# Design review: a nanobody against a TerB family protein

The starting design is a 113-residue nanobody modelled against a largely helical surface of a TerB family tellurite resistance protein from a Sphingobacteriaceae bacterium. All structures and mutation effects here are computed predictions, not measurements.

Target sequence: MFRKDYLQRQFEEFGKVLATILGFKKSGDMQSFENEIEKAVKTFTALELDALLKMDLESFEKMVKHNETLRPDQIKILADLFYERSFVFDKQEQAEDMKDMLSRAYFLYKRYTQELTANEFNLEVNYRLQMITEIIHQPNLQ

Starting nanobody: DVQLQASGGGSVQAGGSLRLSCVASQNISNIKVVGWYRQVPGSQRERVALIAGRIKLYAGSVEGRFTISRDNAKNSIYLQMNNLKPEDSAVYYCRAPDNGPYWGQGTQVTVSS

Modelled complex:
Amino acid sequence: MFRKDYLQRQFEEFGKVLATILGFKKSGDMQSFENEIEKAVKTFTALELDALLKMDLESFEKMVKHNETLRPDQIKILADLFYERSFVFDKQEQAEDMKDMLSRAYFLYKRYTQELTANEFNLEVNYRLQMITEIIHQPNLQ
Amino acid sequence: DVQLQASGGGSVQAGGSLRLSCVASQNISNIKVVGWYRQVPGSQRERVALIAGRIKLYAGSVEGRFTISRDNAKNSIYLQMNNLKPEDSAVYYCRAPDNGPYWGQGTQVTVSS
């Protein structure tokens, strides 16, 4: 038994949405990029992007650690969206905004890996966790 | 996976300058983050500088002396190293941390007092 039809359809639907989001970013259509991320958060998790962004980082971490309503696939989807949104911040004065958003993605990816069995190792997520750690902690000591 | 190759090392007197180059095997426009790292034999690799878009992040020991830059047209990332000190002597590597485990070959920098 590899997977449920529901989970396969969810990943396929999200894959299409993510491709659309990345296309807007590549073309420089940042309004459509933001709108599509907001829509995707609502569609796949029933959460509101604005509400999540209003939490300070400590509150967000606690919410992620203690959340019992999101499925692992929804946690991964939200992590992917926050990860991609982090790189909207590309000016030097936005470095802390980028790190804050990456920290949110980190908490989600970390929670996601805790939901995996030994046979569900995700190499991409592990590389992203390592990269985020490098950006947030070192050499970003200024 | 994009492979990154560092070059431009050499020997220089303290106070001198060097510019390291990192050339990618493929188009780097899709790479979100690239970094420079260094290692002295017997030590762990130290993260020196990262670039994400136009955001540049540095280790405290090199801030103000080193500048990371990116030239997508030349498919290259650079590390300009000014006011070099003997403690900057190391093998320098470039790497895209979210793009696989490759370290590539490094380039030796030796700073004489």

Numbering runs sequentially along each chain and follows no antibody scheme. In CDR1, K32 forms a salt bridge with target E84, and V33 rests on a hydrophobic patch of target F87, M131 and I135. In CDR2, L50 meets target I135, A52 meets target M98, and residues 54 to 56 lie along the target's F89–Q92 loop. CDR3 covers target Y127 and M131, while its R95 joins framework Y37 and R47 around target E134.

## 1. A52G/G100R

A52G in CDR2 with G100R in CDR3 is predicted to weaken binding, so the starting design stays. Glycine removes the methyl group that lay against target M98. The loop gains backbone hydrogen bonds to target D90 but loses one to target Q92, and the new arginine leans on target Y127. Lost packing and a looser CDR2 may outweigh the gains, though neither mutation is isolated.

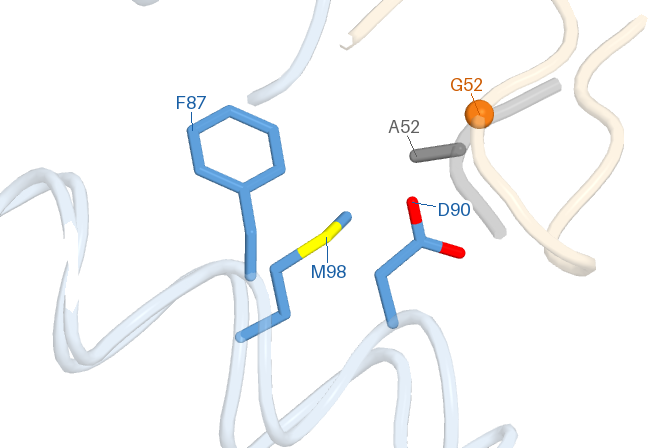
A52G near target F87, D90 and M98, with the old side chain in gray, the new residue in orange and target residues in blue. The close-ups each come from a single predicted structure, whose polar contacts are dashed; the text goes by what most predictions agree on, which may be fewer bonds.

## 2. R54K/P101D

Predicted affinity rises with R54K/P101D, which becomes the best design so far. In CDR2, lysine stays against target D90 but gives up arginine's salt bridge. In CDR3, aspartate meets target Y127 as proline did. Binder A52 now reaches target I135 as well. Removing the rigid proline may let CDR3 settle better, but the contacts do not show which mutation helps.

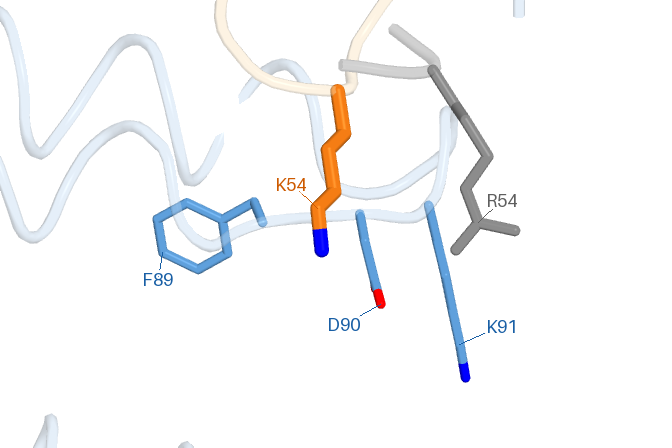
R54K beside target F89, D90 and K91.

## 3. A52M

A52M is expected to reduce affinity sharply and is dropped. Methionine touches the same target residues as alanine, M98 and I135, but its CDR2 neighbours shift: K54 leaves target D90 and I55 leaves target F89. The space probably suits a methyl group, so a longer side chain displaces the loop even though it is hydrophobic.

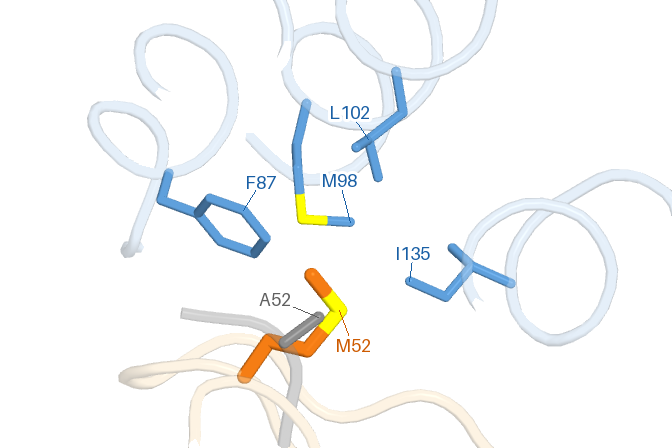
A52M among target F87, M98, L102 and I135.

## 4. L57F

L57F leaves predicted affinity about where it was and is not kept. Both side chains at this CDR2 position contact target K99, I135 and Q138. The ring adds target A95 and M98 while giving up target N140. There seems to be room for a larger hydrophobic group, with no clear reward for filling it.

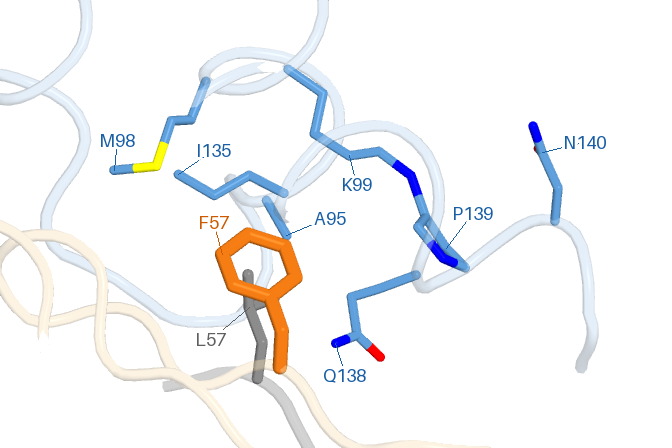
L57F with nearby target residues, including A95, M98, K99, I135 and Q138.

## 5. L50Y/G53Q

The CDR2 pair L50Y/G53Q comes out far behind in the prediction and is discarded. Beforehand, L50 sits against target I135 and Q138, while G53 only grazes target F87. The variant cannot be placed reliably, so its contacts are unknown. Tyrosine may be too bulky for leucine's place, or the turn may need glycine's flexibility.

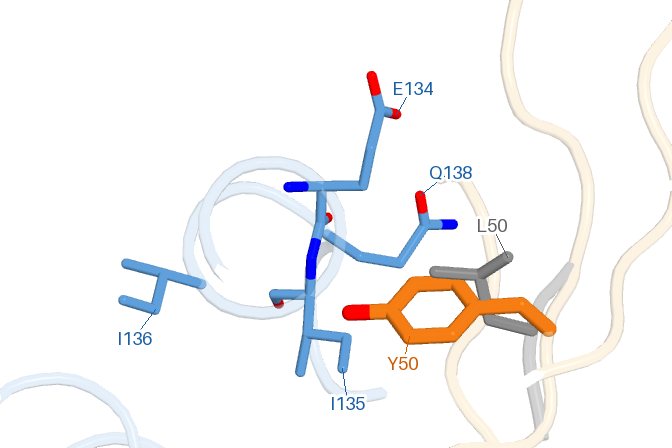
L50Y overlaid on the earlier design's pose, near target E134, I135, I136 and Q138.

## 6. L50S/L57G

With L50S/L57G, predicted affinity falls steeply, and both leucines stay. These CDR2 residues share target I135 and Q138, and L57 also reaches target K99 and N140. No dependable binding arrangement emerges for the variant. Serine and glycine remove much of the nonpolar surface covering target I135, which is a plausible cause.

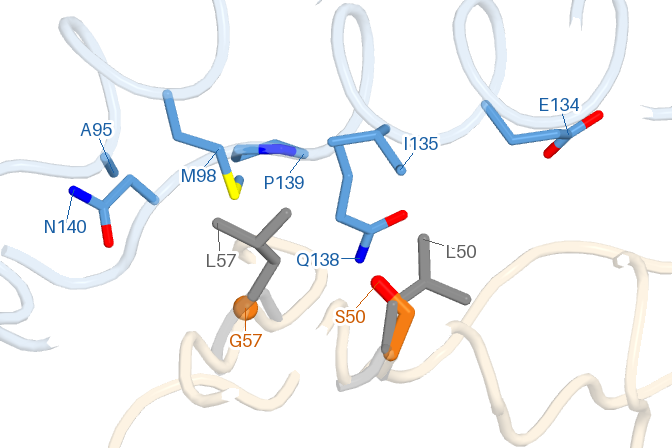
L50S/L57G overlaid on the earlier design's pose, near target A95, M98, I135 and Q138.

## 7. K56T

K56T makes little difference to predicted binding and is not adopted. This CDR2 residue hydrogen bonds to target Q92 through its backbone, and threonine preserves that bond, which probably explains the tolerance. Binder L57 loses contact with target K99 at no evident cost.

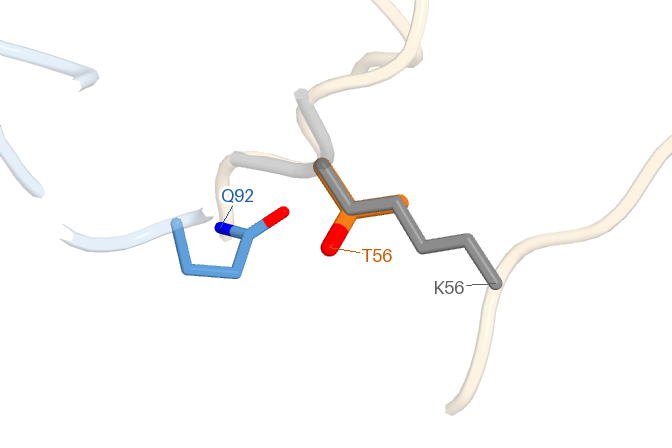
K56T beside target Q92.

## 8. K32R/I55L

K32R/I55L is predicted to weaken binding, leaving the best design so far unchanged. In CDR1, arginine keeps the salt bridge to target E84 but loses lysine's contact with target Y83. It also lies near a like charge, target R128, whereas lysine lay near target K25. In CDR2, leucine adds target D90, K91 and Q92 to isoleucine's contacts. A poorer fit at position 32 could be responsible, as could the altered branching at 55.

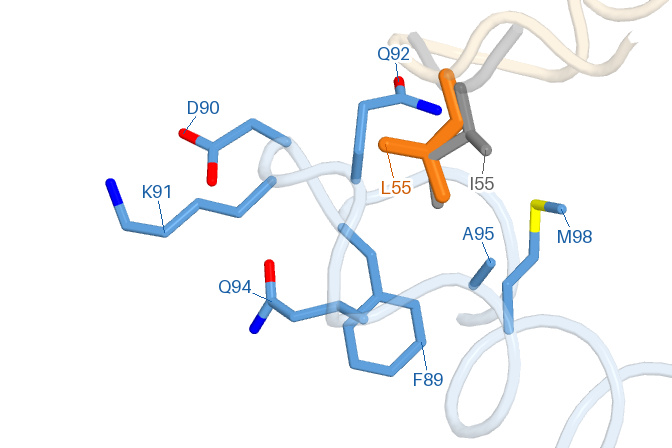
I55L against the target's F89–Q92 loop, Q94, A95 and M98.

## 9. V33P/L50R

V33P/L50R brings a large decrease in predicted affinity and is set aside. V33 in CDR1 and L50 in CDR2 both cover target I135, with the valine also touching target F87 and M131. The variant's position on the target is too uncertain to interpret. Proline may distort CDR1, and arginine would bring a charge to a nonpolar contact, so either could do the damage.

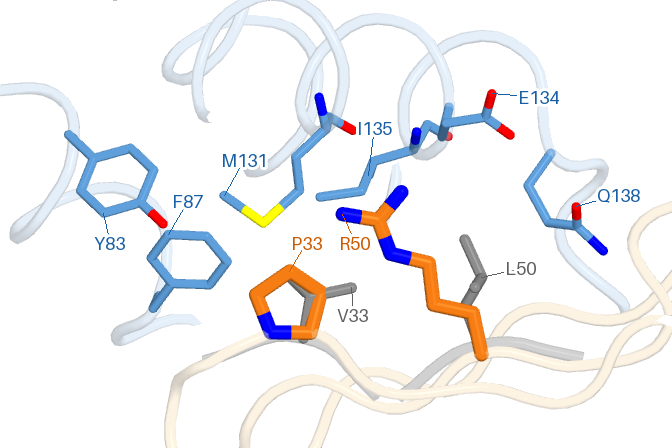
V33P/L50R overlaid on the earlier design's pose, near target F87, M131, I135 and Q138.

## 10. P97M

P97M is expected to enhance affinity, and it joins R54K/P101D in the best design so far. Proline at this CDR3 position touches only target M131, whereas methionine extends to target E134 too. Binder R47 moves a hydrogen bond from the backbone of target E134 to that of target H137, and binder I55 gains target K91 and Q92. The flexible, nonpolar side chain probably fits this helix face better, although freeing the backbone from proline may also contribute.

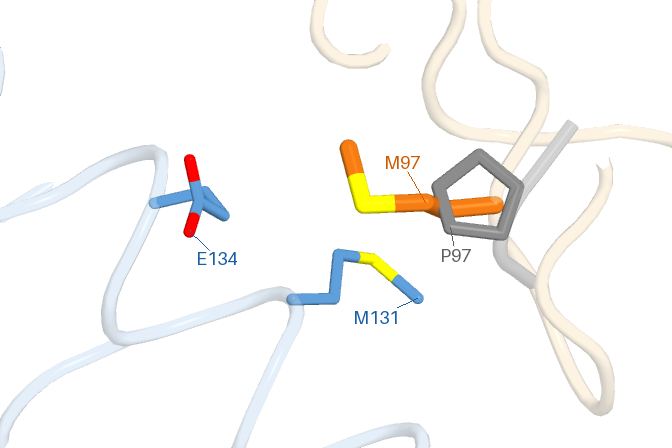
P97M against target M131 and E134.

## 11. L57F/Y58W

L57F/Y58W comes out about level in the prediction and is not carried forward. Phenylalanine keeps target K99 and exchanges target Q138 for A95, M98, I135 and L141. Next to it in CDR2, tyrosine only skims the target's tail, while tryptophan forms a backbone-to-backbone hydrogen bond with target Q142. That tail may be too mobile for extra contacts to count for much.

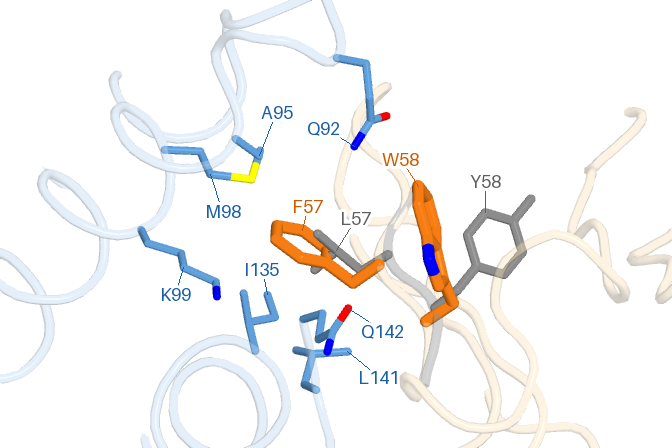
L57F/Y58W with nearby target residues, including M98, K99, I135, L141 and Q142.

## 12. L50K/D101S

For L50K/D101S, predicted affinity decreases greatly, and neither mutation is kept. L50 had covered target I135, while D101 had rested on target Y127 and hydrogen bonded to target Q130. The variant has no trustworthy placement. Lysine would be a poor partner for a nonpolar surface, and serine may not replace aspartate's contacts. Tyrosine, serine, arginine and lysine at position 50 all accompany large losses, which implicates the leucine, though each comes with a second mutation.

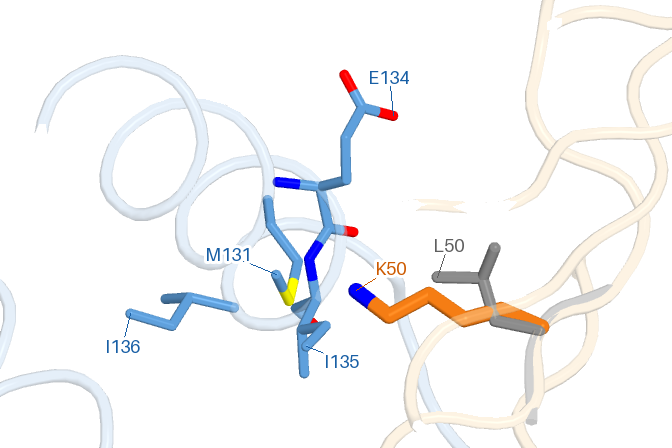
L50K overlaid on the earlier design's pose, near target M131, E134, I135 and I136.

## 13. K32Y/I55V

K32Y/I55V falls behind the best design so far in the prediction and is dropped. Tyrosine keeps the packing against target Y83 and F87 but replaces the salt bridge with hydrogen bonds to target K25 and E84. The shorter valine holds target A95 and M98 and loses the target's F89–Q92 loop. Binder R47 and N99 each lose a hydrogen bond too. Either the missing charge pair or the reduced loop contact could explain the result.

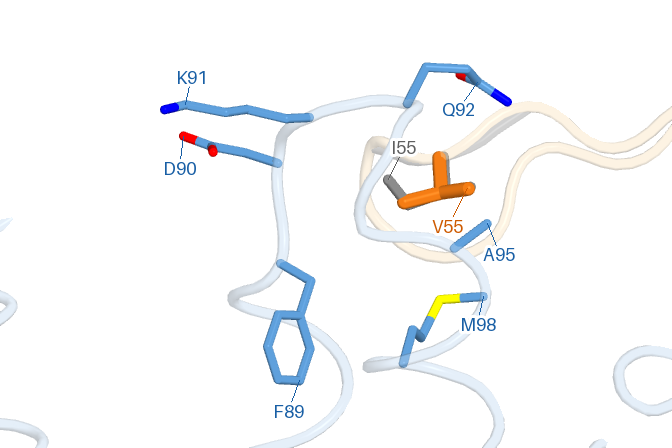
I55V beside the target's F89–Q92 loop, A95 and M98.

## 14. Y58F

Predicted affinity holds roughly steady with Y58F, so tyrosine stays. It only brushes target Q138, P139 and N140, and phenylalanine makes no consistent contact, suggesting that the hydroxyl contributes little. The hydrogen bond from binder N99 to target R128 disappears without an apparent penalty.

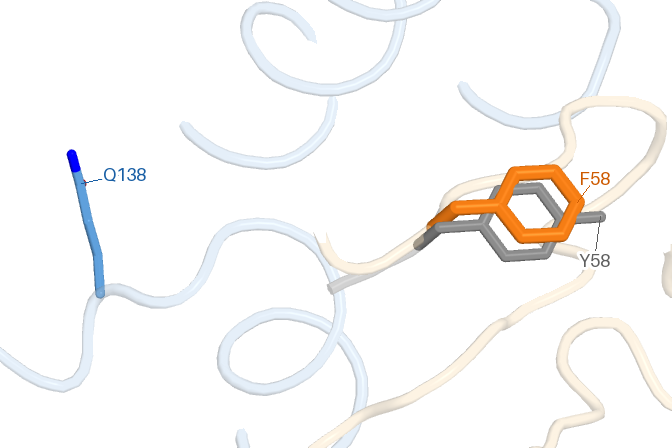
Y58F near target Q138.

## 15. D98W

D98W is predicted to leave binding essentially unchanged and is not retained. In the best design so far, this CDR3 aspartate makes only glancing contact with target Y83, Y127, R128 and M131. Tryptophan is similarly loose against target Y127 and M131, which may be why so large a chemical change matters so little. Binder N99 loses its packing against target E124 and its bond to target R128.

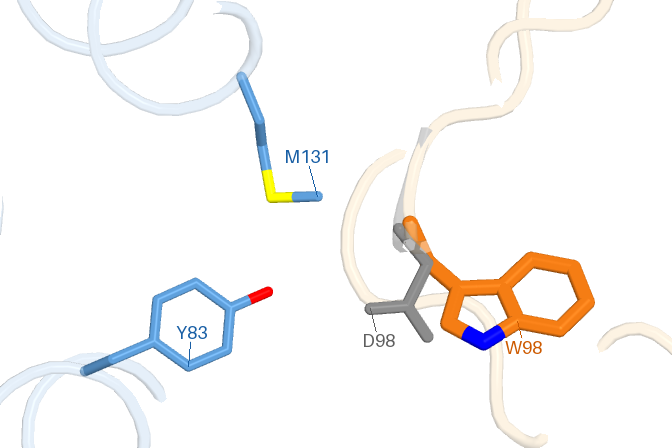
D98W near target Y83 and M131.

## 16. I55V/Y58L

I55V/Y58L has no clear effect on predicted affinity, and the best design so far stands. Valine loses target D90, K91 and Q92 but keeps target F89, A95 and M98, while leucine at 58 finds no lasting contact. This tolerance points toward K32Y as the liability in variant 13. That remains an inference, since the valine there also lost target F89.

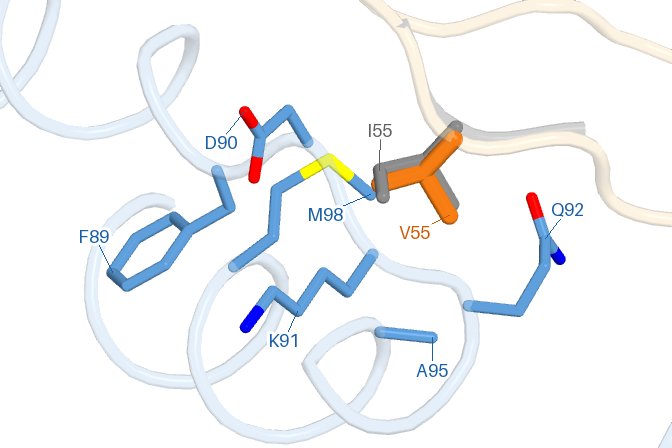
I55V with target F89, D90, K91, Q92, A95 and M98.

## 17. N99K/G100T

The CDR3 pair N99K/G100T is expected to reduce affinity and is not kept. Asparagine hydrogen bonds to target E124 and R128, whereas lysine merely rests against target E124. Threonine, like glycine, hardly reaches target Y127. Since variants 14 and 15 tolerate losing the bond to target R128, likelier causes are the lost bond to target E124 or loop strain from replacing glycine.

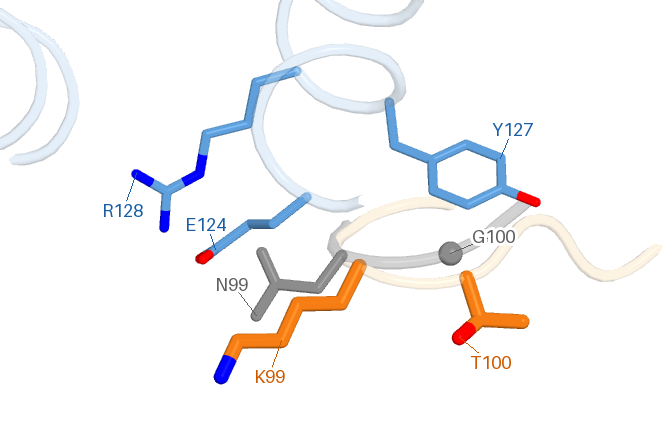
N99K/G100T near target E124, Y127 and R128.

## The final design and what the target wants

The best design overall is variant 10, which carries R54K/P97M/P101D and comes out far ahead of the start in the prediction. Its interface is modelled with confidence.

Final nanobody: DVQLQASGGGSVQAGGSLRLSCVASQNISNIKVVGWYRQVPGSQRERVALIAGKIKLYAGSVEGRFTISRDNAKNSIYLQMNNLKPEDSAVYYCRAMDNGDYWGQGTQVTVSS

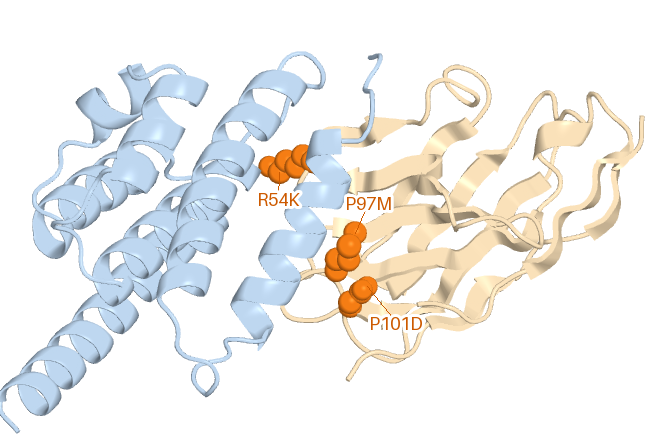
The final complex, with the target in pale blue, the binder in pale orange and side chains that differ from the start as orange spheres.

The predictions favor a closely fitted nonpolar centre over target F87, M98, M131 and I135, supplied by binder V33, L50, A52 and M97. Single mutations support keeping position 52 small and using methionine at 97. The case for L50 and the thinner case for V33 rest on paired mutations. Position 55 appears to suit a branched hydrophobic residue reaching target F89, A95 and M98.

Around that centre, the favored design has matched polar partners: K32 for target E84, N99 for target E124, and D101 for target Q130. Binder Y37, R47 and R95 engage target E134, though none is tested by mutation. The substitutions tried at binder positions 56, 57, 58 and 98 are tolerated without predicted gain. The predictions argue against bulk at 52 and, less directly, against polar or charged residues at 50, replacing K32, and adding proline or exchanging glycines in the contact loops.